Q: How can a nanobody grip a surface where aromatic side chains lie beside a run of acidic ones? It has to cover the greasy parts while leaving the charges with partners or water. That is the problem posed by this site on a DUF541 domain-containing protein from Vibrio.

The target sequence: MMGRKYKIKYLINTFLILLLSAISFSSMSGSLEIDVTKINPSELDSIRPKIIIQNGEVRLSKVGFSTEKLVLDKPLEHSEARKKLYENVKSMLEKNKNILADIEEGKIPFPNESTKSSVTEALQFNDDFLESASDTLGSDVIDSNKLYFSTSYKGENVVISEVKDWTALEKRSISQVMSDPDNIVNTRLNRPGAVKRASVENGREIIRDLKKGGGEIKKVTAFMISDVLETNYRRMGFSTPNCF

The starting nanobody: AVQLQASGGGFVQPGGSLRLSCAASGFRSNLYVVGWFRQAPGKEREFVSAINQRDGSTYYADSVKGRFTISRDNSKNTVYLQMNSLRAEDTATYYCAAELGPPPEVDVPGEYKYWGQGTQVTVSS

Co-folded model of the target and the binder:
């Protein structure tokens, strides 16, 4: 909630001080949240009313989507799941760098400069997130509160989310959302083969995982890097944090 | 690869000033936070100040508010920590750190993946 420093009745002088101070409203506007204690599991399933059997368990997903969870609790050499995710992230990173180079060389046509800038910025964020994930997955870091949720469509990875559990704060944060760079381009250029709503599928599984766990976590937060991601998260019921 | 280089430490008398620099390379975007932390011998690393590269928001530990100013020069990918009115208790190794996106707890060292080498600040008469 908003701190007690923001007393409305002193707006003029406080407004000038707040414009110069360390804490700003743009920090708060950079994330969305959802109260998972208010989510009925059947409501989450009804938003996505497809049932599949995966690994002998009943799961709700759209046809062709699947999501795998990795807990970062084992070293790379002792986890086939970590090795697989690491190789997938490295492959996406290489592809992302190649697409950025192709854009710089004028090899990819865009309908206008605004769309070119939007795609380029999304790929630049994606490059940073993929590099960061590659560094973590390939290192000797072990952290049982750090998780990765990898969503595939018809067997191909489309979205990977880095998730951190904050048990003392009763919060799960979705800190980084990275995507297949071909899908970033295809979706924004409305090309055939674009896989839409993969981040919604991914986000639903992150919430479903909490509901399975018997839940000390009461809230999920997500960092917004694009209008597309924000729209998808709001469809799942995420909203701007309440200030009052 | 992301690399951070902290510099500008030195020896100064109480009441003096120093300016630390943190040069960042390897980020493709401005979607990161740079934080300053310090560690005195035998103590845990503690938060000093941070700045969000996307929107310029700044954060300070209570112990340095009014004396330290964090700023940035985006054309050089460099963050500065101007330290004024230095005291003996400011003596420490100072580290700059960076993390993609705004970490939920900007003042927690474990939130930052990338760390520079330390630069020594010694305040003594």
């Amino acid at each position: 909630m908003m701190g007690r420093k923001y007393k409305i009745k002193y707006l003029i002088n406080t407004f000038l001080i707040l414009l110069l101070s360390a804490i700003s409203f743009s920090s708060m506007s950079g994330s969305l949240e959802i109260d998972v204690t208010k989510i009925n599991p059947s409501e989450l399933d009804s938003i996505r009313p497809k049932i599949i059997i995966q690994n002998g368990e009943v799961r709700l997903s759209k046809v062709g989507f699947s999501t795998e969870k990795l807990v970062l609790d084992k070293p790379l050499e002792h986890s086939e799941a970590r090795k697989k995710l690491y190789e997938n992230v490295k492959s996406m990173l290489e592809k992302n760098k190649n697409i950025l180079a192709d854009i710089e060389e004028g090899k990819i046509p865009f309908p206008n400069e605004s769309t070119k800038s939007s795609v380029t910025e999304a790929l630049q964020f994606n490059d940073d997130f993929l590099e960061s994930a590659s560094d973590t997955l390939g290192s000797d870091v072990i952290d049982s509160n750090k998780l990765y949720f990898s969503t595939s469509y018809k067997g191909e990875n489309v979205v990977i989310s880095e998730v951190k559990d904050w048990t003392a704060l009763e919060k799960r944060s979705i800190s980084q959302v990275m995507s297949d760079p071909d899908n970033i381009v295809n979706t924004r250029l409305n090309r055939p083969g674009a896989v839409k709503r993969a981040s919604v599928e991914n986000g639903r599984e992150i919430i479903r995982d909490l509901k399975k766990g018997g839940g000390e976590i009461k809230k999920v937060t997500a960092f917004m890097i694009s209008d597309v991601l924000e729209t998808n998260y709001r469809r799942m019921g995420f909203s701007t944090p309440n200030c009052f | 690869a992301v690399q951070l280089q902290a510099s500008g430490g030195g020896f100064v008398q109480p009441g003096g000033s120093l300016r630390l620099s943190c040069a960042a390379s390897g980020f493709r975007s401005n979607l990161y936070v740079v934080g300053w932390f310090r560690q005195a011998p035998g103590k845990e690393r503690e938060f000093v100040s941070a700045i969000n590269q996307r929107d310029g928001s700044t954060y300070y530990a209570d112990s340095v508010k009014g004396r330290f100013t964090i700023s940035r020069d985006n054309s050089k990918n460099t963050v500065y920590l101007q330290m004024n009115s230095l005291r003996a208790e400011d003596t420490a190794t100072y580290y700059c750190a960076a993390e993609l996106g705004p970490p939920p707890e900007v003042d927690v060292p474990g939130e930052y993946k990338y760390w520079g080498q330390g630069t020594q600040v010694t305040v003594s008469s």

A: Structures and binding effects here are all inferred by computation, with nothing measured. Numbering runs sequentially along each chain, without an antibody scheme. At the start, the binder's CDR1 lies against target F125, D128 and F129, while CDR3 reaches target S132, D135, W166 and F223. Each variant is compared with the incumbent, the best design so far.

Q: What does D55K/Y59N do in the binder's CDR2?

A: Neither original residue has a steady target contact. Predicted affinity stays about level, and the starting design remains the incumbent. The pose shifts, but K55 only grazes target S29 and G30, and N59 finds no partner.

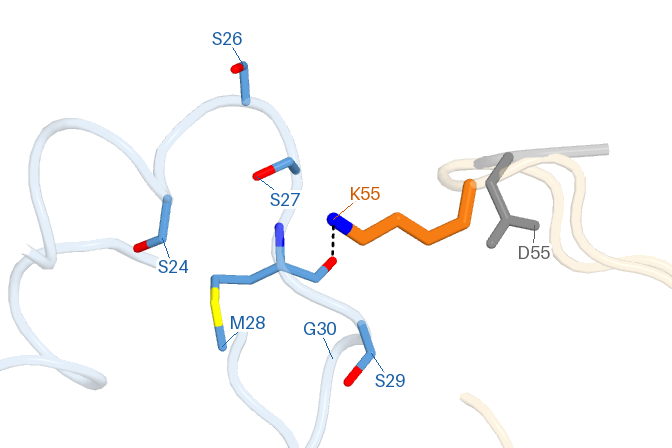
Binder D55K near target S27, S29 and G30, with the old side chain gray, the new one orange and target residues blue. The close-ups each come from a single predicted structure, whose polar contacts are dashed; some don't hold up in repeat predictions, and the text doesn't count them.

Q: And D55Q/T58V?

A: Binder T58, like D55, has no lasting contact. Computed binding is essentially unchanged, so neither mutation is kept. In a shifted pose, Q55 hydrogen-bonds to target S29 and the G30 backbone, and binder R54 gains a salt bridge to target E121. These polar contacts may only repay the cost of displacing water.

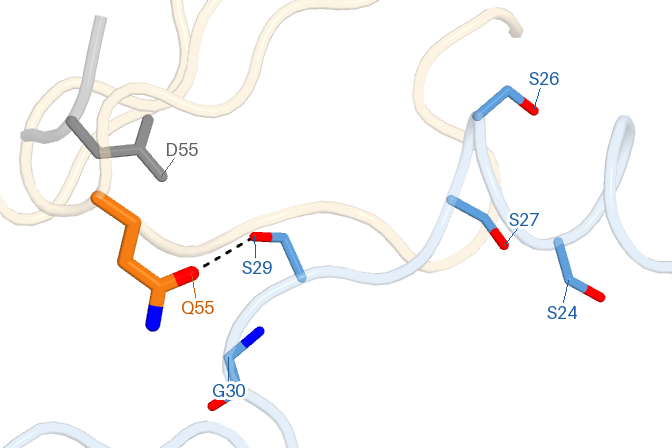
Binder D55Q with target S27, S29 and G30.

Q: What about G26K/K113S?

A: G26 in CDR1 brushes target D128, and K113 in CDR3 hydrogen-bonds to target S132 and T136. Predicted affinity falls sharply. No reliable pose emerges, so there are no new contacts to read. Serine may be too short to replace lysine's bonds, but losing the flexible glycine could also matter.

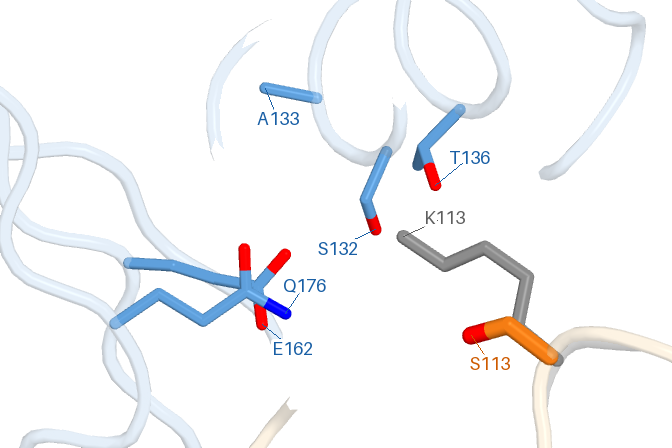
Binder K113S, overlaid on the incumbent's pose, near target S132 and T136.

Q: How does S29D/K113E fare?

A: Besides K113, this replaces binder S29, which rests on target F125 and hydrogen-bonds to target D128. Computed binding goes far down, and the binder cannot be placed with confidence. Both mutations bring negative charge toward an acidic helix, so repulsion is plausible, though neither can be blamed alone.

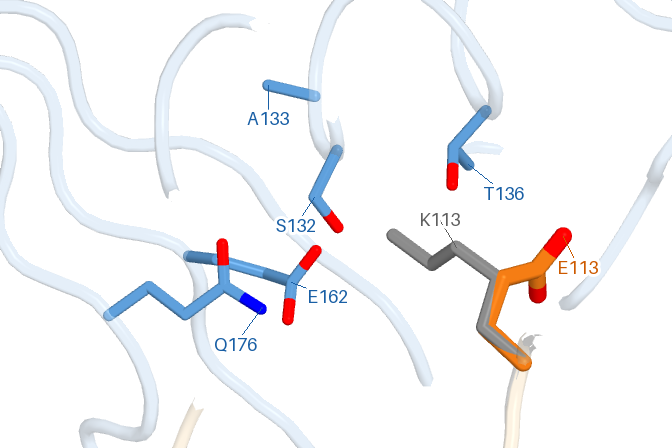
Binder K113E, overlaid on the incumbent's pose, near target S132, T136 and E162.

Q: What happens with F27H/R28Y in CDR1?

A: Binder F27 lightly touches target D128. R28 lies along target Q124 and D127 and makes a backbone hydrogen bond to D128, although it sits near the like charge of target K97. Predicted affinity falls steeply, again without a trustworthy pose. A flexible cation may suit this acidic stretch better than a ring, but the two effects are not separated.

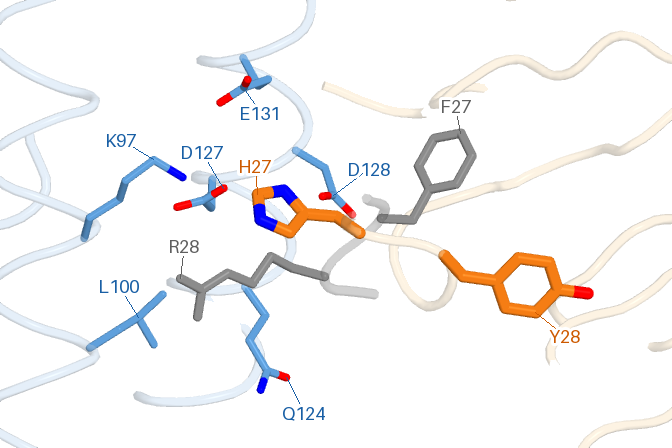
Binder F27H/R28Y, overlaid on the incumbent's pose, with target K97, Q124, D127 and D128.

Q: And P104Y/E105P in CDR3?

A: Binder P104 sits against target W166, and E105 skims target L169. Computed binding goes up, and this variant becomes the incumbent. As the pose shifts, P105 takes over the contact with W166, Y104 leans on target K171, and binder E111 gains a salt bridge to target K164. The loop probably benefits from keeping a proline against the tryptophan while adding another surface for packing.

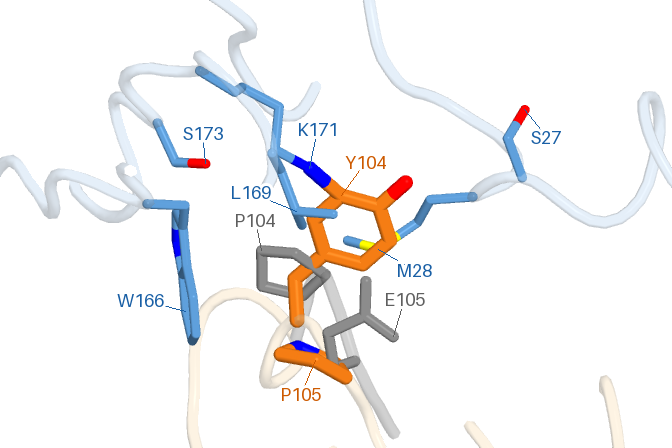
Binder P104Y/E105P with target W166, L169 and K171.

Q: What does E99D/P102Y do on that background?

A: In CDR3, E99 only grazes target Q176, while P102 rests on target F223. There is a large fall in predicted affinity. The pose moves, D99 has no steady contact, and Y102 meets target S31 and F223. These contacts do not explain the loss; a change in loop shape might.

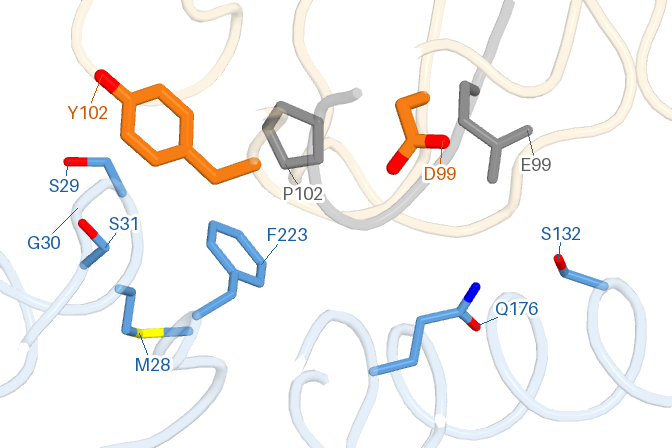
Binder E99D/P102Y with target S31, Q176 and F223.

Q: What about L100I/P103E in the same loop?

A: Binder L100 lies against target D128 and F129, and P103 has no regular partner. Predicted affinity rises, and both mutations are carried forward. In the adjusted pose, I100 keeps the same neighbours, while E103 hydrogen-bonds to target S31 and T221 and touches S175. Binder R54 also reaches target F223, and K113 trades its bond to the target S132 backbone for packing. Offering a carboxylate to nearby hydroxyls may help, though its effect is not isolated.

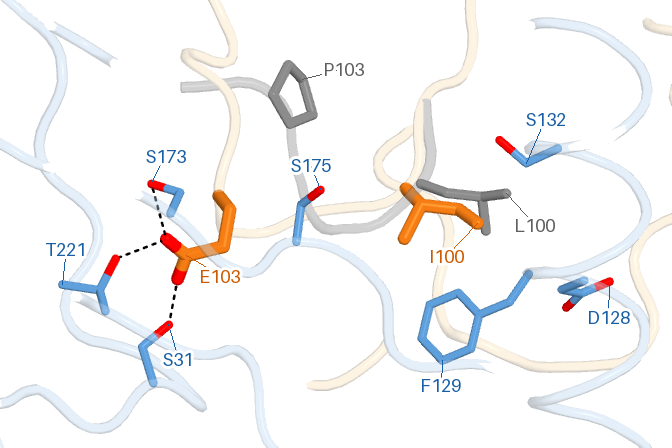
Binder L100I/P103E, with the earlier binder overlaid on the new pose, near target S31, D128, F129 and T221.

Q: How does P102G/E103R compare?

A: It replaces the proline on target F223 and the glutamate bonded to target S31 and T221. Computed binding goes down. G102 scarcely reaches F223, and R103 just brushes target S27. The shifted binder also loses R28's salt bridge to target D127 and R54's contact with F223. A looser loop and a reversed charge could both contribute.

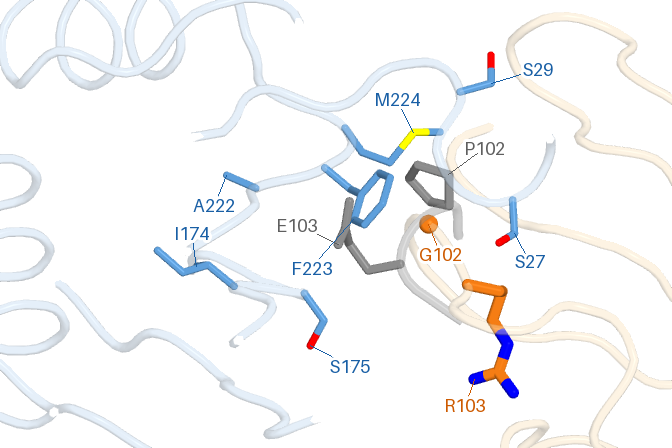
Binder P102G/E103R with target S27, S175 and F223.

Q: And L31Y/K113L?

A: L31 in CDR1 nestles among target F125, F129 and F223. Binder K113 bonds to target S132 and T136 and lies against D135, close to the positive K146. Predicted affinity falls a long way, leaving no dependable pose. A leucine side chain cannot supply those hydrogen bonds, which is a likely cost, but this pair alone cannot tell us what the tyrosine does.

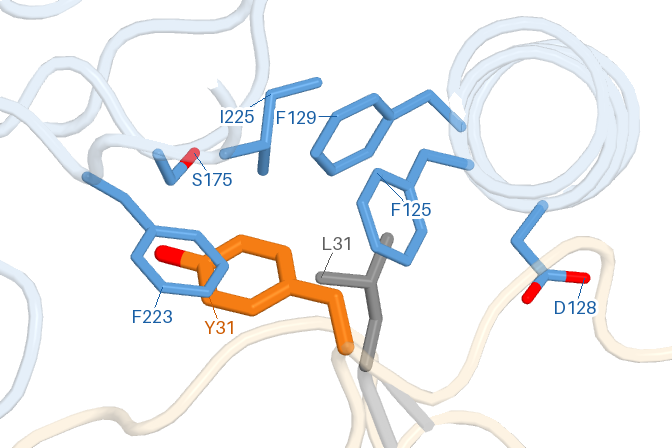
Binder L31Y, overlaid on the incumbent's pose, among target F125, F129, F223 and I225.

Q: What comes of R28M/S29H?

A: In the incumbent, R28 lies along target L100 and Q124 and pairs with D127, while binder S29 touches target F125 and hydrogen-bonds to D128. Computed binding goes down heavily. Both backbone bonds to D128 survive, and H29 adds a hydrogen bond to target E121, but the salt bridge and serine's side-chain bond are gone. That suggests the side-chain pairing with these aspartates matters.

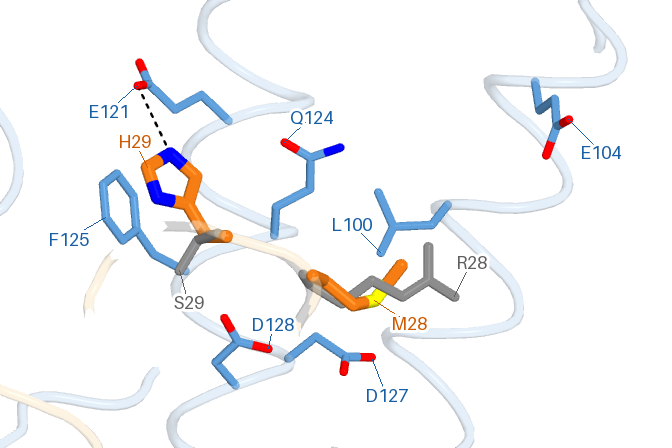
Binder R28M/S29H with target E121, F125, D127 and D128.

Q: What about P102I/P105E?

A: Binder P102 covers target F223, and P105 sits against target F25 and W166. Predicted affinity falls. With the pose altered, I102 has no steady contact, although E105 lies against target Y6 and W166 and binder Y104 reaches target L169. Compact, rigid prolines may fit the loop to these aromatic surfaces better.

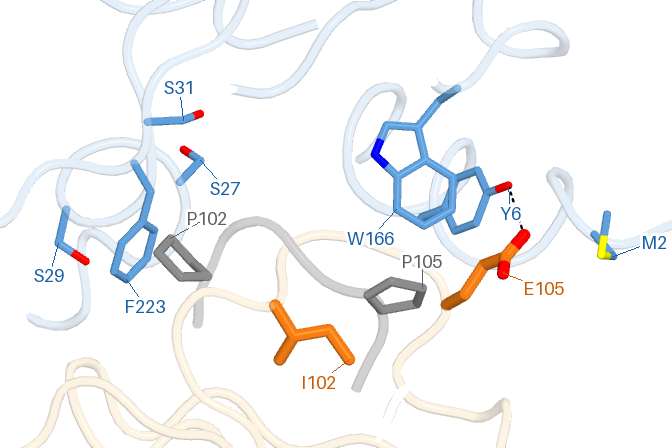
Binder P102I/P105E with target Y6, W166 and F223.

Q: And E103A/K113R?

A: Binder E103 hydrogen-bonds to target S31 and T221, as K113 does to target S132 and T136. Computed binding goes down by a wide margin. A103 has no stable partner; R113 keeps a bond to S132 and gains a salt bridge to target E162, but loses T136. In the shifted pose, binder Y32 meets target F223, while L31 leaves target F129 and F223 and Y114 loses its bond to target D135. Positive charge alone may not suffice at 113, though removing the glutamate confounds that reading.

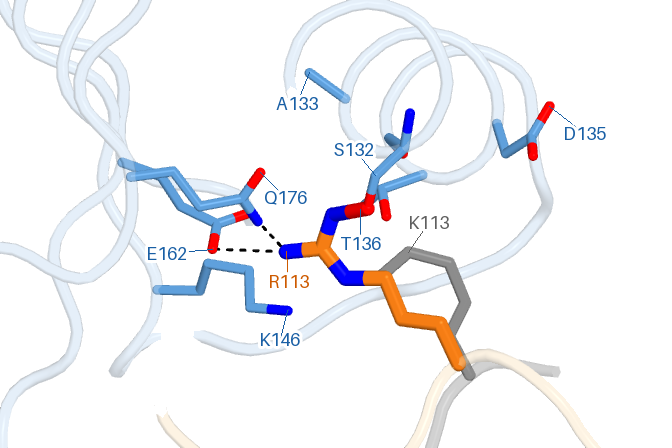
Binder K113R with target S132, D135, T136 and E162.

Q: What does L31Y/Y104F do?

A: Binder L31 contacts target F125, F129 and F223, and Y104 now rests on target W166. Predicted affinity rises, making this the incumbent. Y31 keeps the phenylalanines and adds target I225, whereas F104 only skims target F25 and W166. Binder I100 gains target Q176, E103 loses its bonds to target S31 and T221, and E111 leaves W166. Fuller coverage of the hydrophobic patch is a plausible cause, though F104 may contribute. Since tyrosine is tolerated here, suspicion for the L31Y/K113L result falls mainly on K113L.

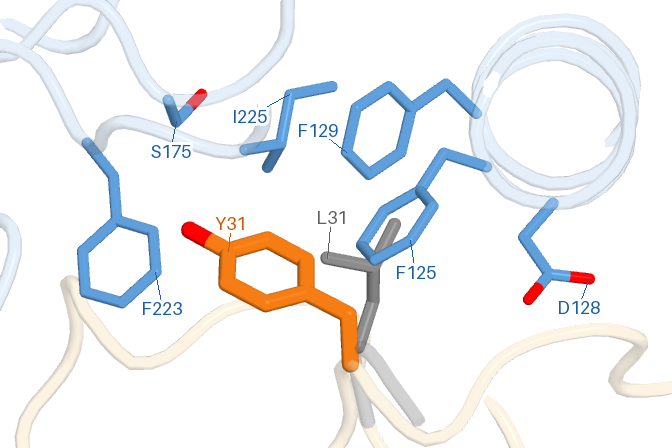
Binder L31Y among target F125, F129, F223 and I225.

Q: Which design is best overall?

A: The one carrying L31Y/L100I/P103E/Y104F/E105P, where F104 replaces the starting proline by way of tyrosine. Its predicted affinity is far above the start's, and its interface is modelled with confidence.

Its sequence: AVQLQASGGGFVQPGGSLRLSCAASGFRSNYYVVGWFRQAPGKEREFVSAINQRDGSTYYADSVKGRFTISRDNSKNTVYLQMNSLRAEDTATYYCAAEIGPEFPVDVPGEYKYWGQGTQVTVSS

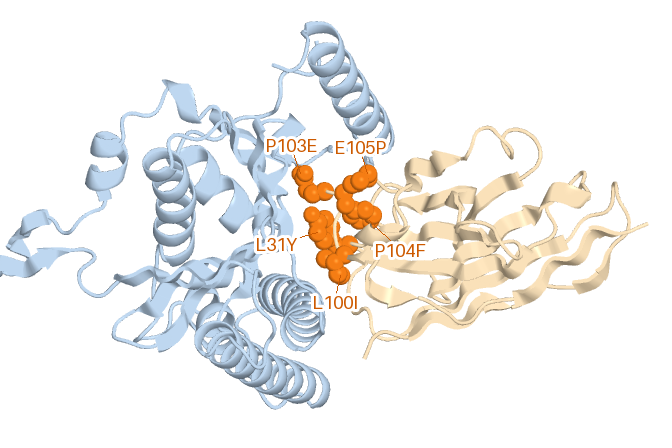
The whole final complex, with the target pale blue, the binder pale orange and side chains that differ from the start as orange spheres.

Q: So what does this target want from a binder?

A: Along the acidic helix, the predictions favor cations and hydrogen-bond donors: binder R28 for target D127 and nearby E104, a small S29 for target D128, K113 for target S132 and T136, and Y114 for target D135.

On the hydrophobic surfaces, they favor an aromatic at binder 31 among target F125, F129, F223 and I225, a branched aliphatic at 100 against F129, and prolines at 102 and 105 against F223 and W166. Binder acids fit beside target lysines: in the final model, E103 pairs with K171 and E111 with K164.

They disfavor acids facing the acidic helix, and every variant replacing binder R28, S29, P102 or K113 loses computed binding, while the CDR2 mutations make little difference. Because the mutations come in pairs, each single-position preference remains an inference.